# A minibinder on the loops and helices of an immunity protein

The surface covered by this binder is a stretch of loop, partly hydrophobic and rich in exposed backbone, flanked by helical segments that carry both nonpolar and charged side chains. It belongs to an Immunity protein 35 domain-containing protein from Nocardiopsis. The binder, an 89-residue miniprotein, meets it with helices 3 and 4 and the loop between them.

Target sequence: MLTLLSTDEDMCSMMTKEEAIEVARKFFDDAVGKLILQGGMISERDIFCHEKYVVLPWDSIAFLKEGKWEECFIGNAPIRVDRETGGCEFIGVRQAVEYRKLGFPV

Starting binder: PKREVIEVFDLLDKLVDLGAKKEVDEKAVEEVVKEIKSRLDKMENKVLVNRIEWILFKIQILIEKGKIAKVKAKQKLKLYKNEFLNELN

Co-folded model of the target and the binder:
Amino acid sequence: MLTLLSTDEDMCSMMTKEEAIEVARKFFDDAVGKLILQGGMISERDIFCHEKYVVLPWDSIAFLKEGKWEECFIGNAPIRVDRETGGCEFIGVRQAVEYRKLGFPV
Amino acid sequence: PKREVIEVFDLLDKLVDLGAKKEVDEKAVEEVVKEIKSRLDKMENKVLVNRIEWILFKIQILIEKGKIAKVKAKQKLKLYKNEFLNELN
């Protein structure tokens, strides 16, 4: 009983998936806040977790909501959030290849 | 450094032309991709290199899927090229 409570307290140091998504939204807005091609959004159905990370693909609203594949973005590296630190980054191609090998939607 | 960016985007534009054809010449695509990667290896601005590497990666995926929209893809390349050149000022 007491051991379980101690274990739960230690795990509370990592943000939840929902908290990480909110951190990523702020990072997205800040990093592409001057996006001339307005109409990008995080692809919520393609968000995945792997290890301590939450990875958030994003693309044009026209593509994601309307299926207009010709309007997809080409410079839209996914956002990755470290749930332990709150650190955000756009992933590199090497990391994207590894995620694809694992079957994730990158 | 601006010349390096211009030349890489010229190659990306050529890659779009090759990928938009009904019958994709895979050897020609491979040679252009190889040349782009060679030029990126020589560039010092690693943040910019990473961004261009993603553009190349996405174009290769679209070619593989047969989903290159030539006019739209070239428009996107022009926007990114101008953004990157402005960042070098």

Nothing here comes from an assay: all structures and effects on binding are computed predictions. Each mutant is made from, and compared with, the best design so far, called the working design. Substitutions are always in the binder.

## The central loop and its flanks

In the calculations, Lys58→Val/Ala73→Lys appears to compromise binding. Lys58, on binder helix 3, forms a salt bridge with target Asp59, hydrogen-bonds to Asn76 and the Phe73 backbone, and rests against Ile74. Valine keeps only the Ile74 contact, while the new lysine on helix 4 finds no stable partner. The lost polar bonds are the likelier cause, though the substitutions are not tested separately. Neither is kept.

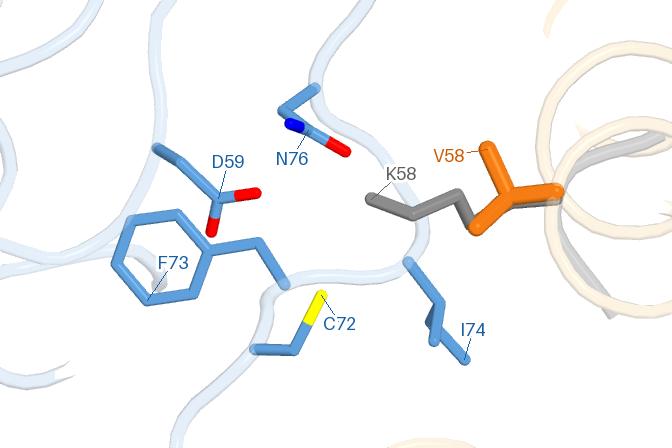
Lys58→Val, with the old side chain in gray, the new one in orange, and target Asp59, Phe73, Ile74 and Asn76 in blue. Throughout, dashed lines are the polar contacts of just the one model drawn; the discussion ignores those that don't recur across predictions.

Applied to this binder, Phe57→Tyr/Ile61→Ala/Lys67→Arg is predicted to be detrimental to binding. Phe57, on binder helix 3, covers target Val93, Ala96 and Val97. Tyrosine keeps Val93 but trades the others for a hydrogen bond to Arg100. Binder position 61 loses its faint contact with that arginine, and loop position 67 stays against target Trp69. Poorer cover of the hydrophobic patch may outweigh the new bond, and the starting design stands.

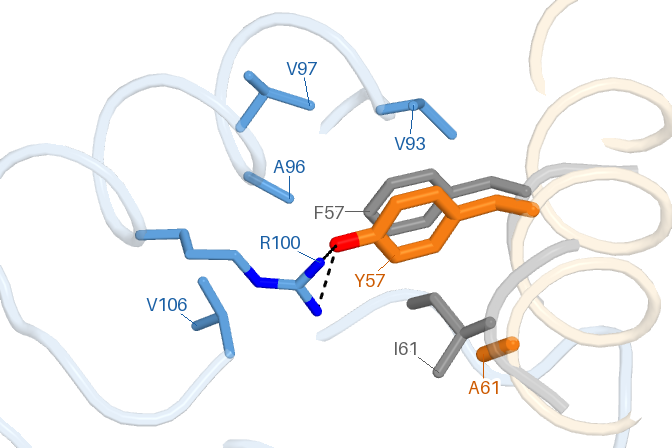
Phe57→Tyr/Ile61→Ala beside target Val93, Ala96, Val97 and Arg100.

In terms of predicted binding, Lys76→Tyr makes the binder superior to the working design. On helix 4, the lysine touches target Ile74 and hydrogen-bonds to the backbone of Glu70 and Cys72. Tyrosine gives up those bonds and settles against target Leu37, Phe73 and Ile74, nonpolar surroundings that plausibly suit a ring better than a charge. Binder Ile59 and Leu62 also close in on target Ile74. Tyr76 is carried forward.

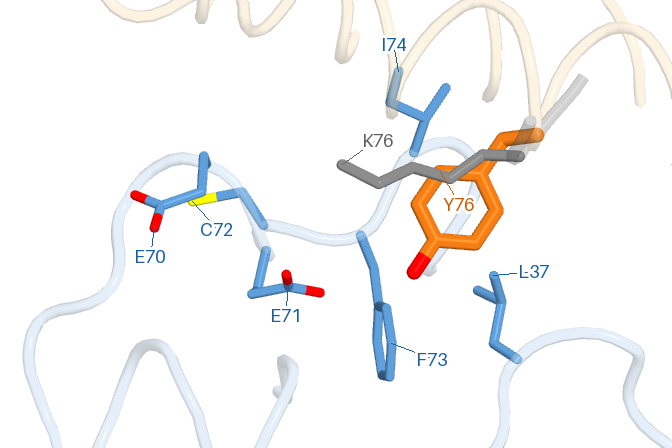
Lys76→Tyr among target Leu37, Glu70, Cys72, Phe73 and Ile74.

The short version for Trp54→His/Tyr80→His: better binding is expected. On helix 3, tryptophan spreads across target Gly75, Ala77, Pro78, Ile91, Gly92, Val93 and Ala96. Histidine covers less, but keeps a hydrogen bond to the Ile91 backbone and adds one to that of Val93. On helix 4, binder His80 no longer leans on target Ile74 but still bonds to its backbone. Polar fit may matter more here than bulk, although neither substitution can be credited alone. Both are kept.

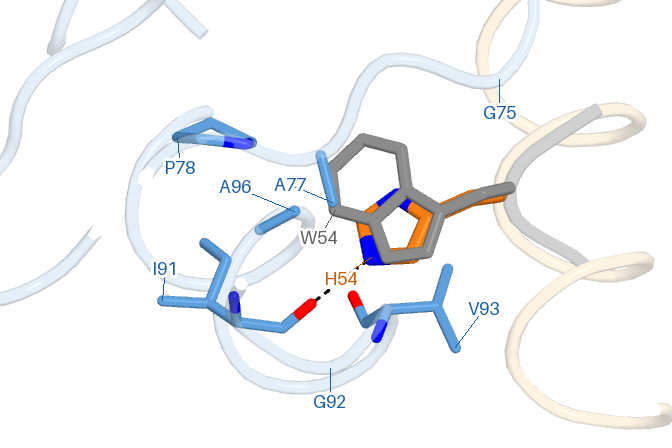
Trp54→His against target Ala77, Pro78, Ile91, Gly92 and Val93.

As modelled, Lys58→Glu appears to compromise binding severely. The mutant cannot be placed reliably on the target, so its contacts are unknown. The substitution would put a negative charge beside target Asp59 and remove the hydrogen-bond donor serving Phe73 and Asn76, a reasonable explanation for so large a loss. The lysine stays.

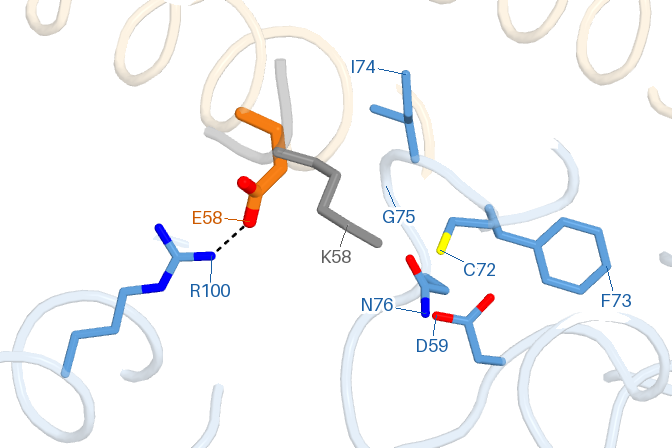
Lys58→Glu near target Asp59, Phe73, Ile74 and Asn76.

In this binder, Asn50→Asp is predicted to benefit binding. The asparagine, on helix 3, hydrogen-bonds to the backbone of target Val93. Aspartate retains that bond and also fits against Gly92 and Val93. A carboxylate is a strong acceptor for a backbone NH, which may account for the gain. Asp50 joins the working design.

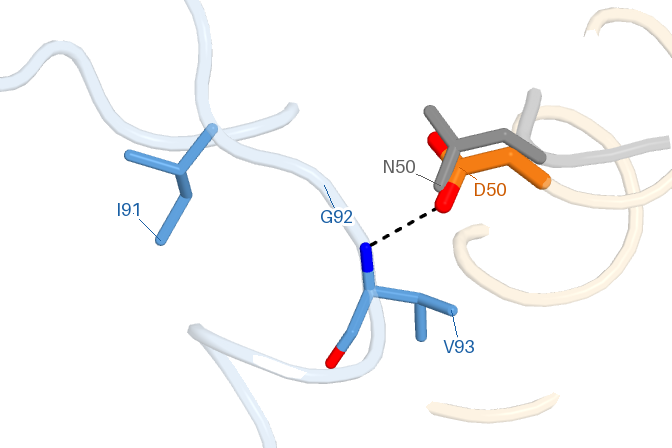
Asn50→Asp beside target Ile91, Gly92 and Val93.

## Where helices 3 and 4 surround target Ile74

For computed binding, Lys58→Tyr/Lys67→Ala/Tyr76→Met leaves the binder far inferior to the working design. Binder Tyr58 lies along target Ile74, Gly75 and Asn76 and bonds to the Asn76 backbone, but the salt bridge to Asp59 is gone. Binder Ala67 still touches target Trp69. The methionine keeps target Leu37, Phe73 and Ile74 while losing Glu71 and Cys72. Given the earlier mutants, removing Lys58 is the leading suspect. All three substitutions are dropped.

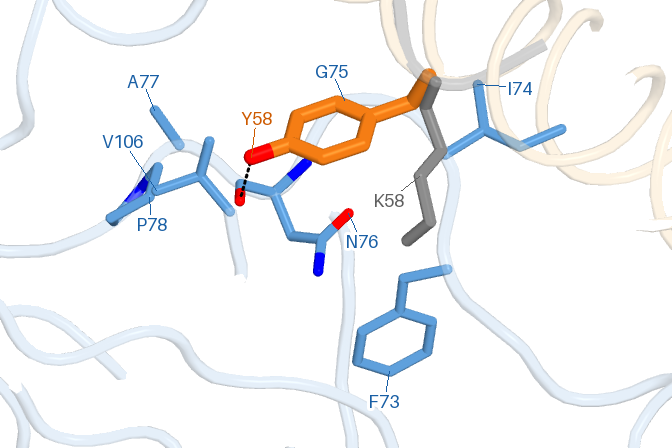
Lys58→Tyr along target Phe73, Ile74, Gly75 and Asn76.

In brief, the prediction for His54→Ala/Phe57→Asp/His80→Tyr is worse binding. Alanine touches only target Gly75 and cannot make histidine's bonds to the Ile91 and Val93 backbone, and binder Asp50 loses its own backbone bond. The new aspartate gains a salt bridge to target Arg100 but uncovers Ala96 and Val97. The tyrosine adds contact with target Ile74 and a bond to the Gly75 backbone. These gains apparently fail to repay the losses around Val93, and the mutant is set aside.

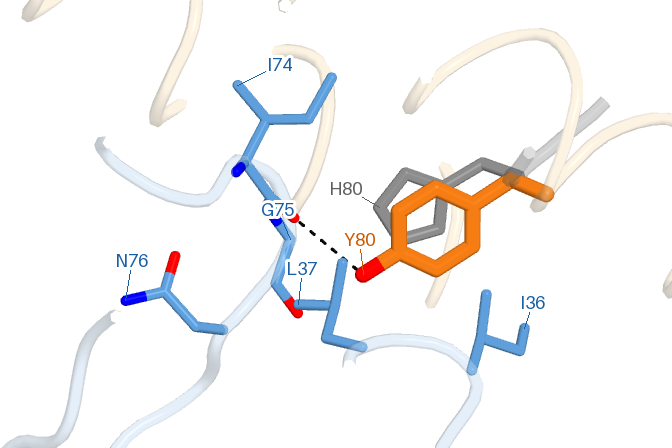
His80→Tyr with target Ile36, Leu37, Ile74 and Gly75.

By the calculations, Tyr76→Gln appears to be neutral. Glutamine still lies against target Leu37, Phe73 and Ile74, and replaces the backbone hydrogen bond to Glu71 with bonds to Cys72 and Ile74. A ring therefore seems unnecessary if an uncharged side chain can both fill the site and reach the backbone. The working design retains tyrosine.

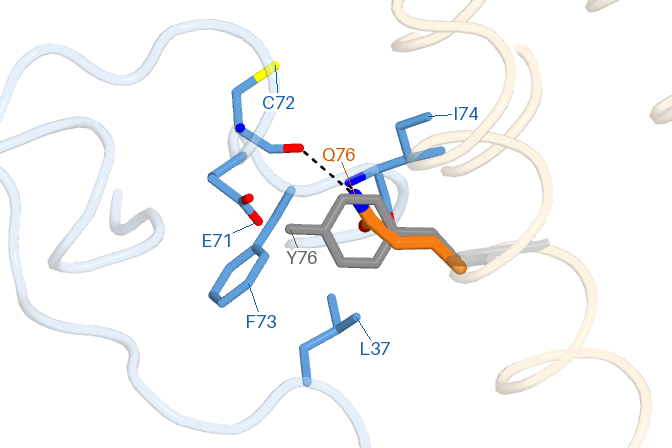
Tyr76→Gln among target Leu37, Glu71, Cys72, Phe73 and Ile74.

Applied here, Leu62→Ser is predicted to weaken binding. The leucine, on helix 3, presses against target Ile74, whereas the short, polar serine makes no lasting contact. This single change suggests that hydrophobic cover around Ile74 matters, and Leu62 remains.

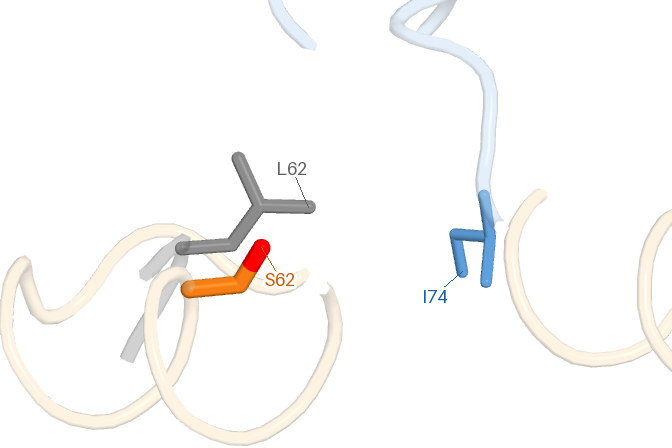
Leu62→Ser next to target Ile74.

In terms of modelled binding, Leu79→Ile leaves the binder on par with the working design. From helix 4, either isomer only grazes target Ile36, so moving the branch point presumably changes little. The substitution is not adopted.

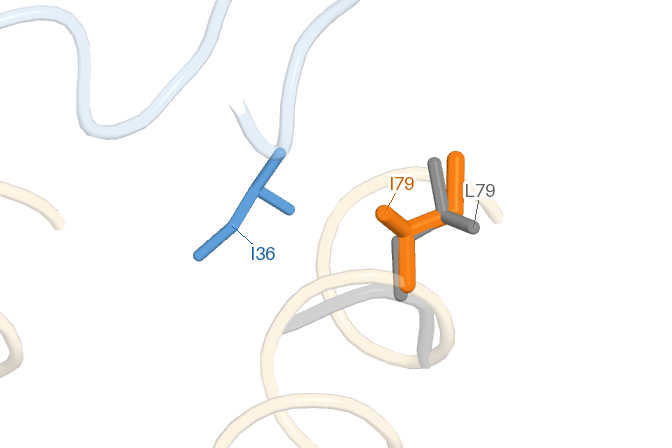
Leu79→Ile next to target Ile36.

## The rim and the face of helix 3

The short version for Glu53→Gly/Ala69→His/Leu79→Met: a predicted gain in binding. Glycine, on helix 3, gives up most of glutamate's contact with target Val93. In the binder's loop, histidine keeps alanine's contact with target Glu70 but not with target Trp69. The longer, flexible methionine now sits against target Ile36, and binder His54 gains contact with target Gly75. Better reach at position 79 or more room at position 53 could be responsible, but the contacts do not settle it. All three are carried forward.

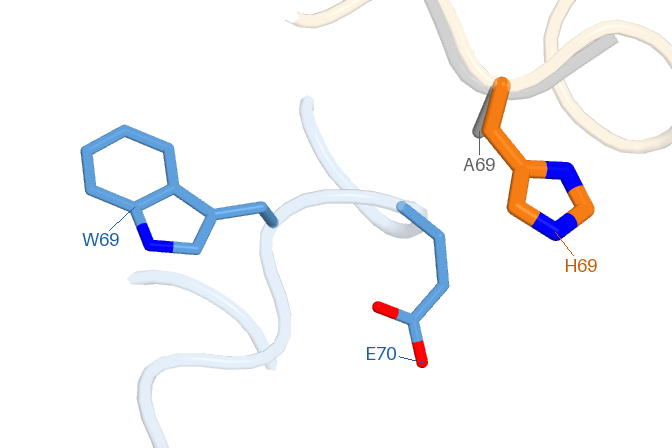
Ala69→His in the binder, beside target Trp69 and Glu70.

As computed, Lys58→Met/Ile61→Thr/Tyr76→Asn appears to damage binding badly. Methionine resembles lysine in shape but lacks its charged tip, and retains only target Ile74. Threonine adds a hydrogen bond to target Arg100. Asparagine, shorter than the tolerated glutamine, holds on to target Ile74 but misses Leu37 and Phe73. Binder His54 also loses its bond to target Ile91. Losses at positions 58 and 76 may well compound, and nothing is kept.

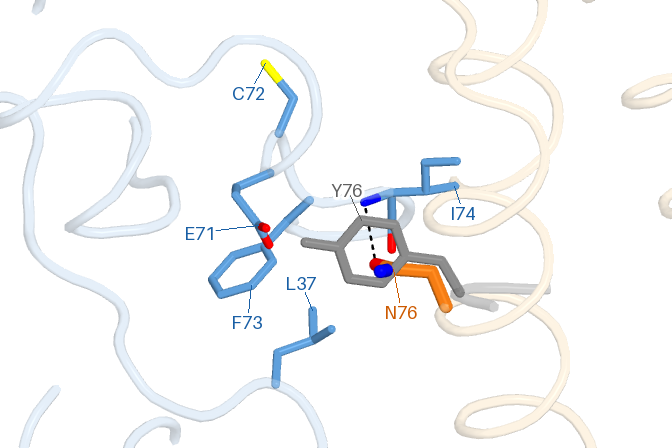
Tyr76→Asn with target Leu37, Glu71, Phe73 and Ile74.

In this binder, His54→Trp/Ile61→Glu is predicted to be highly detrimental to binding. Tryptophan regains a broad footprint but forfeits the bond to the target Val93 backbone. The glutamate forms a salt bridge with target Arg100, yet binder Glu64 loses its bridge to the same arginine, so one pairing merely replaces another. Binder Lys58 also loses its hydrogen bond to target Asn76. Either substitution could be at fault, and both are discarded.

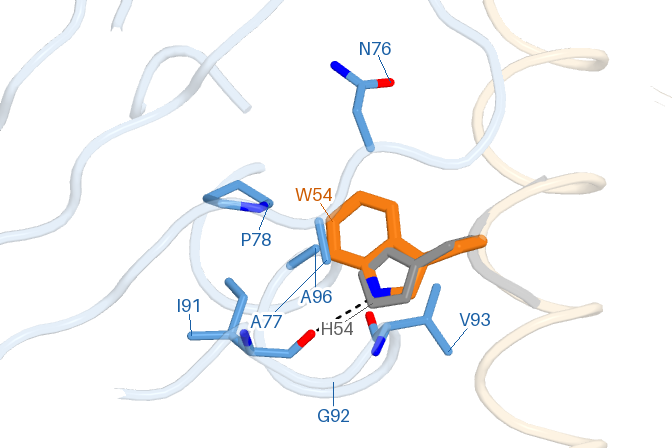
His54→Trp against target Ala77, Pro78, Ile91, Val93 and Ala96.

For predicted binding, Ile61→Leu puts the binder level with the working design. Both side chains rest on target Arg100, whose aliphatic stem probably accepts either shape. Isoleucine is retained.

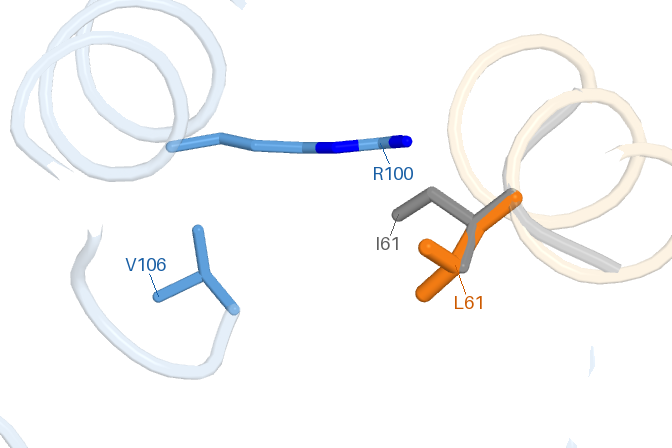
Ile61→Leu near target Arg100 and Val106.

Put briefly, Ile55→Trp is expected to worsen binding. The isoleucine, on helix 3, contacts target Ile74, and tryptophan extends to Gly75 as well. Its neighbours shift, however: binder Lys58 no longer lies against target Phe73, and binder Tyr76 leaves target Leu37. The large ring may disturb a close fit, despite new contacts elsewhere with target Trp69. Ile55 stays.

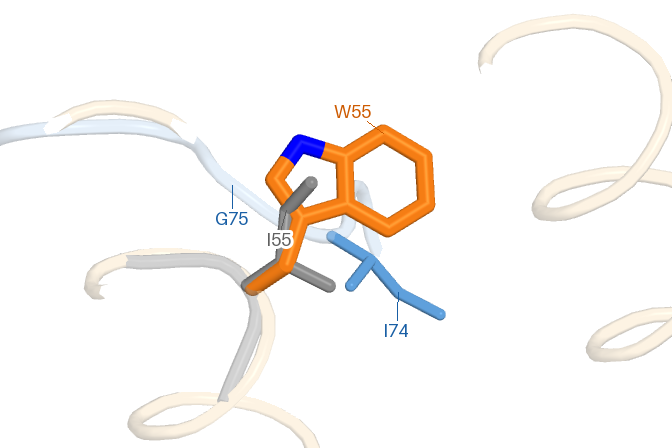
Ile55→Trp over target Ile74 and Gly75.

In the calculations, Gly53→Val/His69→Asp appears to compromise binding greatly. Valine makes firmer contact with target Val93, but the adjacent binder His54 loses its bond to that residue's backbone, along with its contacts to target Gly75 and Gly92. Aspartate, like histidine, sits against target Glu70, now bringing like charges together. Crowding and repulsion are both plausible, and the mutant is rejected.

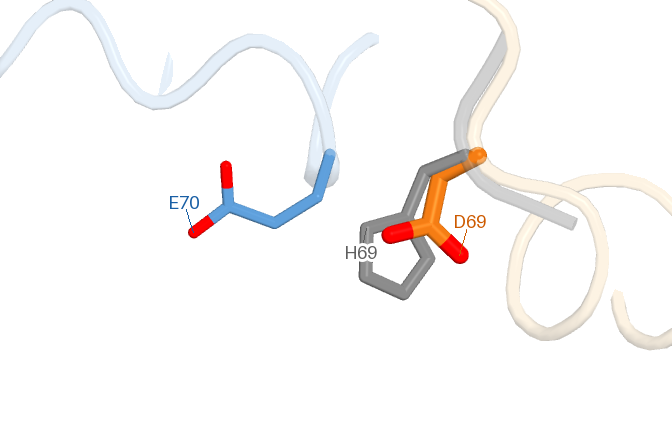
His69→Asp beside target Glu70.

Applied to this binder, Leu62→Gly/Ala73→Ser is predicted to be very harmful to binding. The leucine covers target Cys72 and Ile74, and the alanine just brushes Ile74. No dependable bound arrangement emerges for the mutant, so there are no new contacts to compare. Glycine removes the hydrophobic side chain and tends to destabilize helices, which fits the loss with Leu62→Ser, though Ser73 may contribute. Neither is adopted.

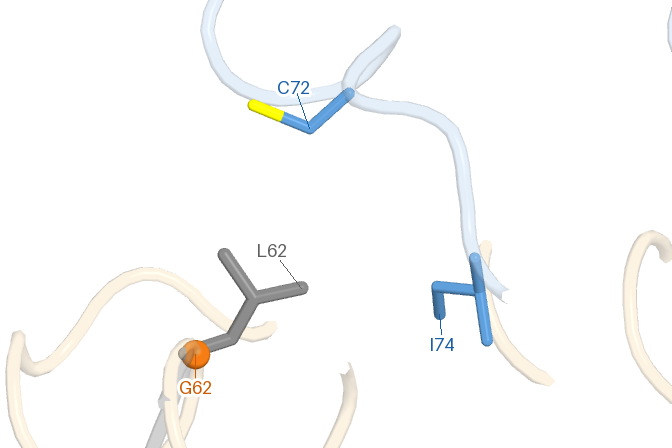
Leu62→Gly, laid onto the earlier design's pose, with target Cys72 and Ile74.

## The interface as a whole

The best design overall is the one produced by Glu53→Gly/Ala69→His/Leu79→Met, which also carries Asn50→Asp, Trp54→His, Lys76→Tyr and Tyr80→His. It is predicted to bind far better than the starting design, and its interface is modelled with confidence.

Final binder: PKREVIEVFDLLDKLVDLGAKKEVDEKAVEEVVKEIKSRLDKMENKVLVDRIGHILFKIQILIEKGKIHKVKAKQYLKMHKNEFLNELN

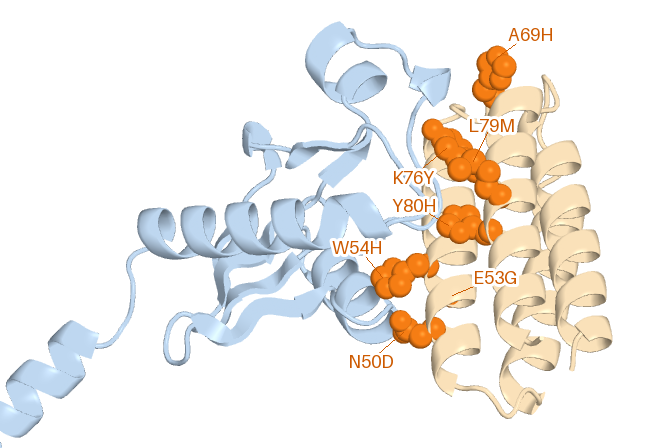
The final complex, with the target in pale blue, the binder in pale orange, and side chains that differ from the start as orange spheres.

The predictions favor a binder that surrounds target Ile74 with nonpolar side chains while satisfying the polar groups nearby. Binder Lys58 appears central, pairing with target Asp59 and bonding to Phe73 and Asn76: every mutant that replaces it fares worse. Binder Ile55, Ile59 and Leu62 supply the aliphatic cover. Position 76 suits an uncharged, hydrogen-bonding side chain long enough to reach target Leu37 and Phe73, either tyrosine or glutamine.

Around target Val93, the favored binder has Asp50 and His54 bonding to backbone and Phe57 covering the hydrophobic patch, with isoleucine or leucine at position 61 against target Arg100. It also has Gly53, His69, Met79 and His80, though the evidence for these, as for His54 and Phe57, comes only from combined substitutions.

The predictions argue against reversing or removing the charge at binder position 58, shortening Leu62, and placing a bulky ring at position 55. Less certainly, they also discourage valine at position 53 and acidic residues at positions 57, 61 and 69, even where the acid gains a salt bridge.